Student: The target is a halobacterial output domain-containing protein from Natronococcus, possibly just one domain of it: MSVSPPSDRLTPIDDAAGRTVYYDADRDTYHVWWTDDGPQSASTALVLAVGAVLETDPAELEALSRRVDPDALDALFSHWARHGLESGRVSFQFARCSVTGYASGEFRIELPDSD

The starting design is a nanobody, numbered sequentially rather than by an antibody scheme: DVQLVESGGGLVQAGGSLRVSCAASGRTFSVKIMGWFRQAPGKEREFVAAISLSDGSTYYADSVKGRFTISRDSAKNTVYLQMNSLKPEDTAVYYCAARNRSTFVRVKNPVIMNYWGQGTQVTVSS

In silico complex, binder last:
Amino acid sequence: MSVSPPSDRLTPIDDAAGRTVYYDADRDTYHVWWTDDGPQSASTALVLAVGAVLETDPAELEALSRRVDPDALDALFSHWARHGLESGRVSFQFARCSVTGYASGEFRIELPDSD
Amino acid sequence: DVQLVESGGGLVQAGGSLRVSCAASGRTFSVKIMGWFRQAPGKEREFVAAISLSDGSTYYADSVKGRFTISRDSAKNTVYLQMNSLKPEDTAVYYCAARNRSTFVRVKNPVIMNYWGQGTQVTVSS
């Protein structure tokens, strides 16, 4: 399924292994889009994106499995993509960031200390 | 609603020192980090230094570490950049910037800053 194009307010600020990381200045949030036609699973894309956002080697992050089953996350995103679902989301904390994944393939990442 | 005003720029010889200051006014209760960026002609705006207004911790670009010191006044509305051992390569417009979030993550990227000053020129002659 297609990834939503970024809005006028999103600014590309980094790259996570070939995936552009965007910044929303109004919300102080970071955004990446995963698609099921690429080489990375949704969980791998998320870990790489959070590493890029935090400017930290992904290997130094807490394990994603402490927060969510990576296989379950991958299955959920693959299911959404295969069936063309446009609604649905999952939210959890990972590496002290607030993460929301959307059926569109978007991950929204917010740093700690958010007011 | 937050205004940042820089002062103290000028002309100085290489090896000399200069202190620039930035006063914040307006609705400053939300400001958590203040810092400095600089921009030389024809170059991208680059990070210099930042200080947390909550705990006083500091963060410096590698190019100025050991030569520049950022500090704050007791009221936490004014920050200073003491620039020692100045080089011609330090010539730039110096901009004060402020951020409403207390983490230093990505503080080097100007796009995350919430407020900017108008800049003050620092010129280092050889």
């Amino acid at each position: 399924m297609s990834v939503s194009p970024p809005s006028d307010r999103l600014t590309p600020i980094d790259d996570a292994a070939g995936r552009t990381v965007y910044y929303d200045a109004d919300r102080d949030t970071y955004h990446v889009w995963w698609t099921d036609d690429g080489p990375q699973s949704a969980s791998t894309a998320l870990v790489l994106a959070v590493g890029a956002v935090l400017e930290t080697d992904p290997a130094e992050l807490e394990a994603l499995s402490r927060r969510v089953d990576p296989d379950a996350l991958d299955a959920l995103f693959s299911h959404w993509a295969r069936h063309g679902l446009e609604s649905g989301r999952v939210s959890f904390q990972f590496a002290r960031c607030s993460v929301t994944g959307y059926a569109s393939g978007e991950f929204r990442i917010e740093l700690p200390d958010s007011d | 609603d937050v205004q940042l005003v820089e002062s103290g720029g000028g002309l100085v010889q290489a090896g000399g020192s200069l202190r620039v200051s930035c006063a914040a006014s307006g609705r400053t209760f939300s400001v958590k980090i203040m810092g400095w960026f600089r921009q030389a002609p024809g170059k991208e705006r680059e990070f210099v230094a930042a200080i947390s207004l909550s705990d006083g911790s500091t963060y410096y670009a590698d190019s100025v570490k050991g030569r520049f010191t950022i500090s704050r006044d007791s009221a936490k509305n004014t920050v200073y950049l003491q620039m020692n051992s100045l080089k011609p390569e330090d010539t730039a417009v110096y901009y004060c910037a402020a951020r409403n979030r207390s983490t230093f993550v990505r503080v080097k990227n100007p796009v995350i800053m919430n407020y900017w000053g108008q800049g003050t020129q620092v010129t280092v002659s050889s």

How does it sit?

Tutor: All structures and binding changes here are computed, with no measurement to confirm them. The binder mainly uses its CDR3 loop. Its Arg106 lies against target Ile13, Tyr30 and Glu55 and forms a salt bridge with Asp14, while its Arg99 and Arg101 pair with target Asp28. Binder Val105 meets target Leu54 and Leu111, Val111 meets target Thr11, and Ile112 meets target Tyr23. In CDR1, Lys32 pairs with target Asp115.

Student: Take that as the parent sequence. Is the Ile112→Tyr variant, altered at the contact with target Tyr23, expected to bind less well?

Tutor: Yes, weaker binding is predicted. No reliable pose emerges, so crowding by the larger ring is only a guess.

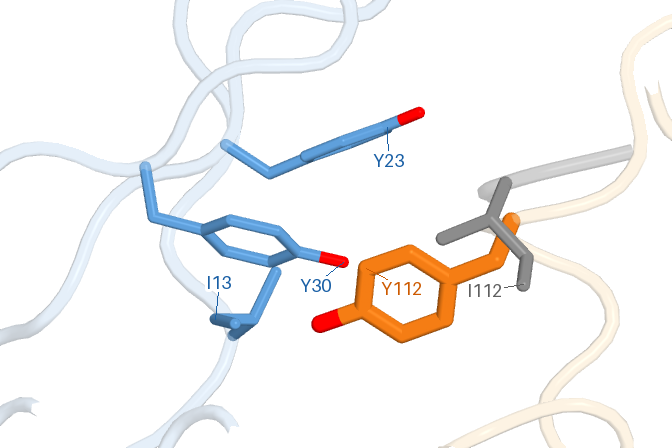
Ile112→Tyr, with the old side chain gray, the new one orange, and target Ile13, Tyr23 and Tyr30 blue. Each close-up shows one of several predicted models, with close polar atoms joined by dashes; the description keeps to bonds found in a majority of the models.

Student: Binder Asn109 only grazes target Ile13. Does Asn109→Leu improve binding?

Tutor: Yes, an improvement is predicted, and this becomes the parent sequence. Leucine settles against Ile13, probably suiting that hydrocarbon surface better than a polar amide does.

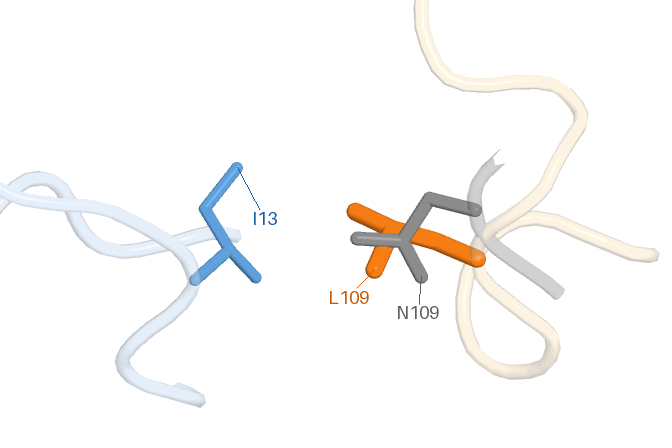
Asn109→Leu with target Ile13.

Student: Arg99 pairs with target Asp28, and Ile112 rests on target Tyr23. Is the binder worse after Arg99→Leu/Ile112→Thr?

Tutor: Yes, it is predicted to bind worse. Threonine still touches Tyr23, but the Asp28 pairing goes. Binder Arg101 trades its hydrogen bond to target Leu111 for packing and loses a salt bridge to target Glu110; binder Ser102 loses a hydrogen bond to target Ser114. These polar losses may matter, but neither substitution can be blamed alone.

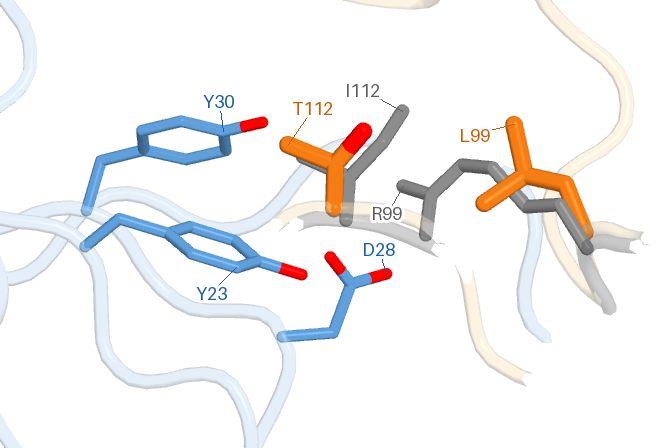
Arg99→Leu/Ile112→Thr with target Tyr23, Asp28 and Tyr30.

Student: Binder Pro110 has no lasting target contact. Does Pro110→Ser make the association less stable?

Tutor: Yes, the modelled association is far less stable, with no dependable pose. Proline restricts the backbone, so it may hold neighbouring contact residues in place.

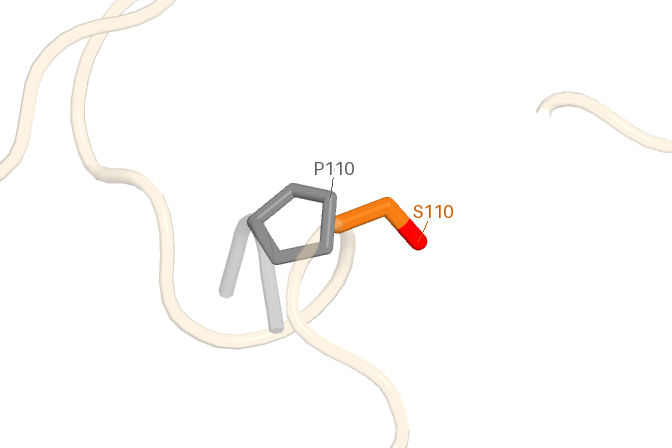
Pro110→Ser in the binder.

Student: Does Pro110→Ala/Ile112→Ala, changing that proline and the contact with target Tyr23, render the binder less effective?

Tutor: Yes, far less effective by prediction, and it cannot be placed confidently. A looser loop, reduced packing or both could be responsible.

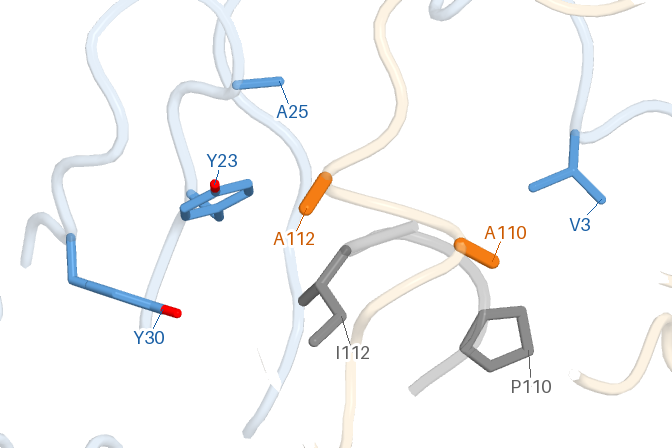
Pro110→Ala/Ile112→Ala with target Val3, Tyr23, Ala25 and Tyr30.

Student: Lys32 pairs with target Asp115 in the starting design but has no steady partner in the parent sequence. Is weaker binding expected from Lys32→Leu?

Tutor: Yes, much weaker binding is predicted, without a trustworthy pose. The parent's contacts don't explain this, though positive charge near the target's acidic tail may help.

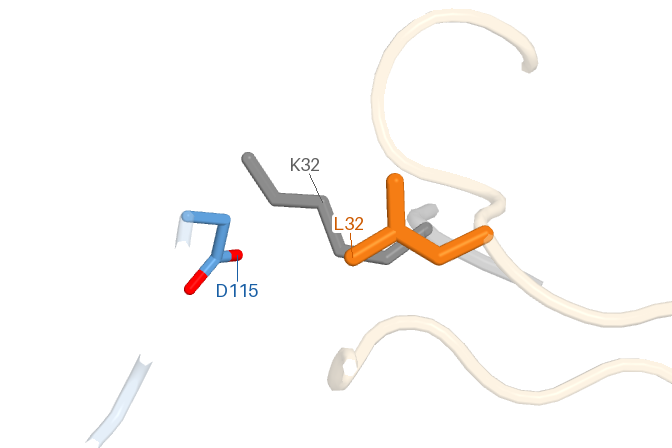
Lys32→Leu with target Asp115.

Student: Neither Lys108 nor Asn114 of the binder consistently touches the target. Is Lys108→Arg/Asn114→Lys an improvement?

Tutor: Yes, a predicted improvement, and both enter the parent sequence. Arg108 and Arg106 gain salt bridges to target Glu55, and Arg101 packs against target Leu111, while Lys114 stays unengaged. Binder Arg99 and Ser102 lose their links to target Asp28 and Ser114, respectively. Arginine's reach and the added positive charge could both suit this acidic surface; their effects aren't separated.

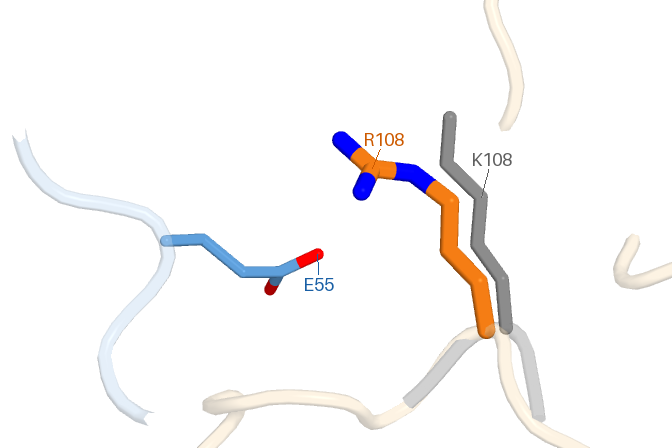
Lys108→Arg with target Glu55.

Student: Ile112 still leans on target Tyr23. Is the binder worse after Ile112→Val?

Tutor: No, it is computed to bind better, so valine joins the parent sequence. It keeps the Tyr23 contact. A compact, branched, nonpolar group may fit best here, consistent with the tyrosine, threonine and alanine variants, although the latter two carry other substitutions.

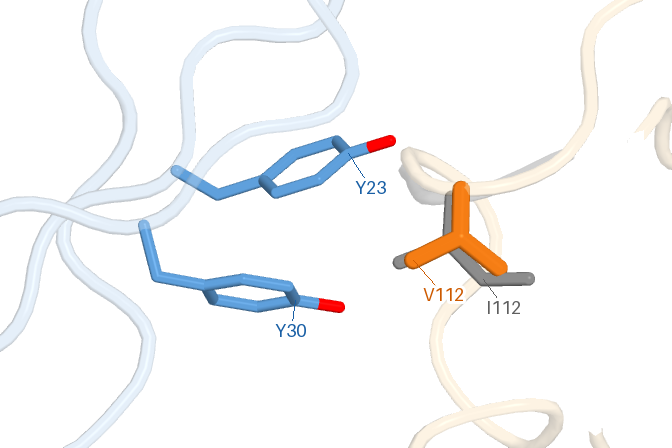
Ile112→Val with target Tyr23 and Tyr30.

Student: Binder Asn100 has no regular partner on the target. Does Asn100→Thr destabilize the association?

Tutor: Yes, predicted stability falls. Threonine finds no partner either, so contacts don't explain it; its branching might disturb the backbone beside binder Arg101.

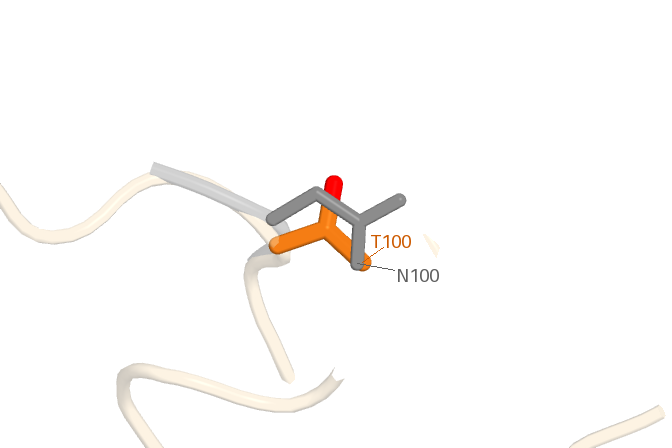
Asn100→Thr in the binder.

Student: Phe29, in CDR1, makes no sustained target contact. Does Phe29→Asp render the binder less effective?

Tutor: No, it is expected to be about equally effective. Aspartate is likewise unengaged, and the parent sequence stays unchanged.

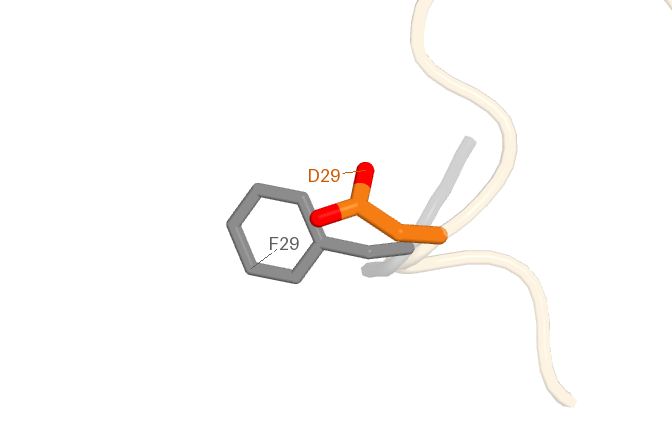
Phe29→Asp in the binder.

Student: Would Phe29→Asp/Asn100→Thr, combining those noncontacting positions, be expected to bind less well?

Tutor: Yes, weaker binding is expected. Neither new residue engages the target, and binder Arg101 stops packing against target Leu111. The single variants point to Asn100→Thr as the likely cause.

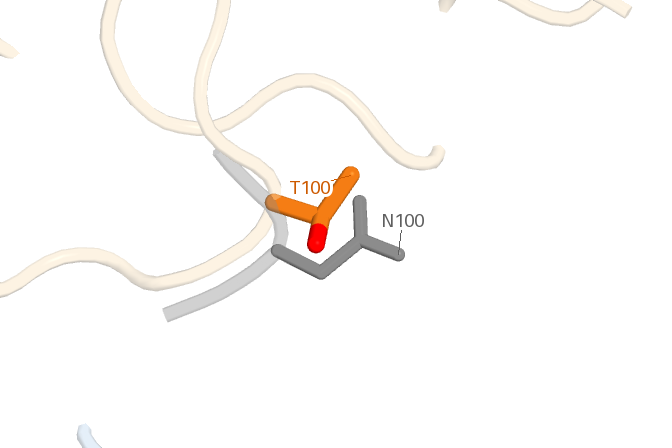
Asn100→Thr within the combined variant.

Student: Binder Ser102 hydrogen-bonds to the backbone of target Asp113. Does Ser102→Tyr represent an improvement?

Tutor: No, a regression is predicted. Tyrosine lies against target Asp115 instead, and a ring beside a carboxylate is probably poor compensation for the hydrogen bond.

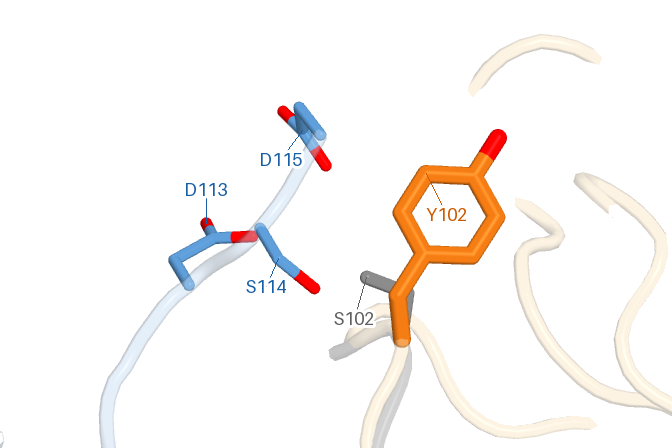
Ser102→Tyr with target Asp113, Ser114 and Asp115.

Student: Beside that serine, binder Thr103 touches target Leu111 and hydrogen-bonds to Asp115. Is the binder worse after Ser102→Lys/Thr103→Lys?

Tutor: Yes, it is predicted to bind far worse. Lys102 touches target Asp113 without the hydrogen bond, and Lys103 pairs with target Asp115. Binder Arg99 and Val111 regain target Asp28 and Thr11, but Arg101 loses its hold on target Glu110 and Leu111. The long lysines seem to disrupt a close fit that new salt bridges cannot replace.

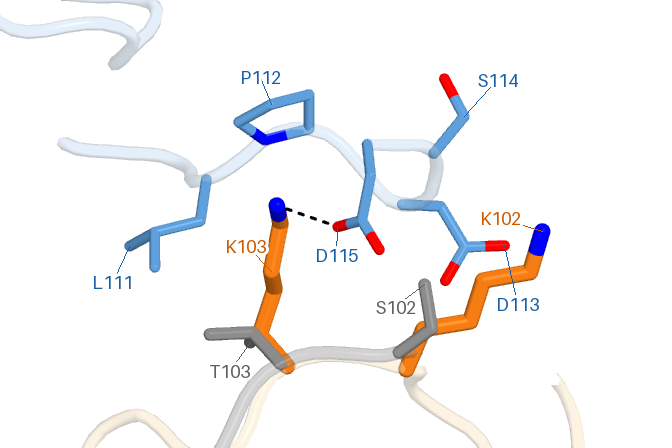
Ser102→Lys/Thr103→Lys with target Leu111 through Asp115.

Student: Binder Pro110 still lacks a steady contact. Does Pro110→Ser make association less stable in the current parent sequence?

Tutor: Yes, again far less stable in the prediction, with no convincing pose. The intervening substitutions apparently don't relieve the loop's need for proline.

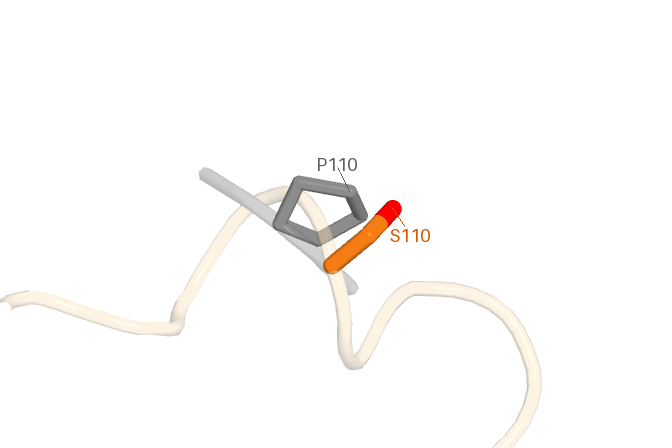
Pro110→Ser in the current parent sequence.

Student: Binder Ile33, like Phe29, has no persistent target contact. Does Phe29→Asp/Ile33→Thr render the binder less effective?

Tutor: No, computed binding is about the same, plausibly because neither replacement engages the target. The pair is not carried forward.

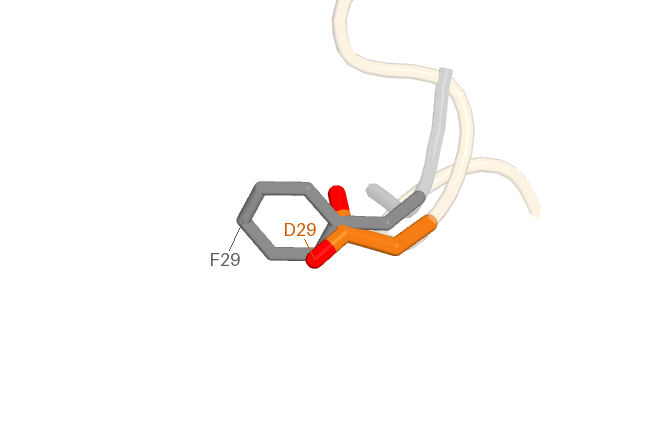
Phe29→Asp within the paired variant.

Student: Which design comes out best overall?

Tutor: The one carrying Lys108→Arg/Asn109→Leu/Ile112→Val/Asn114→Lys: DVQLVESGGGLVQAGGSLRVSCAASGRTFSVKIMGWFRQAPGKEREFVAAISLSDGSTYYADSVKGRFTISRDSAKNTVYLQMNSLKPEDTAVYYCAARNRSTFVRVRLPVVMKYWGQGTQVTVSS

It is predicted to bind far better than the starting design, with moderate confidence in the modelled interface.

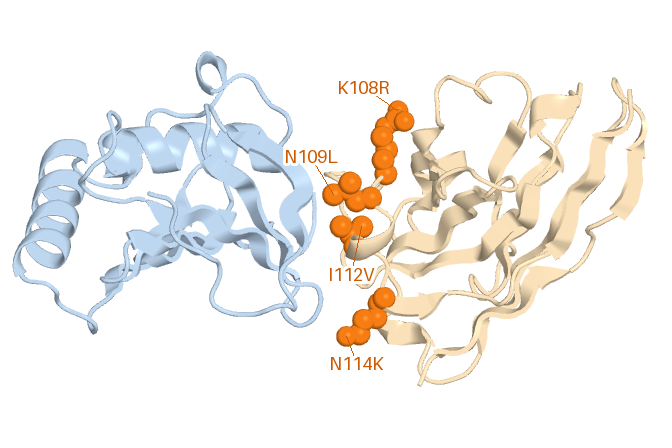
The final complex, with the target pale blue, the binder pale orange, and side chains differing from the start as orange spheres.

Student: What does this target want from a binder?

Tutor: The predictions favor CDR3 arginines that reach both acidic side chains and backbone. Arg101 pairs with target Asp28, Glu110 and Asp113 and hydrogen-bonds to the backbone of Leu111 and Pro112. Arg106 pairs with target Asp14 and Glu55 and bonds to the backbone of Ala52 and Val53. Small hydroxyl side chains, binder Ser102 and Thr103, hold the target's tail.

They also favor modest aliphatic groups: Val105 on target Leu54 and Leu111, Leu109 on target Ile13, and Val111 and Val112 on target Tyr23. Binder Arg108 and Lys114 are favored together, although neither is a steady contact in the final model.

On the binder, the predictions argue for keeping Pro110, Lys32 and Asn100 despite their lack of steady contacts, and against tyrosine at 102 or 112 or paired lysines at 102 and 103. Even on this acidic surface, the value of positive charge appears to depend on where it sits.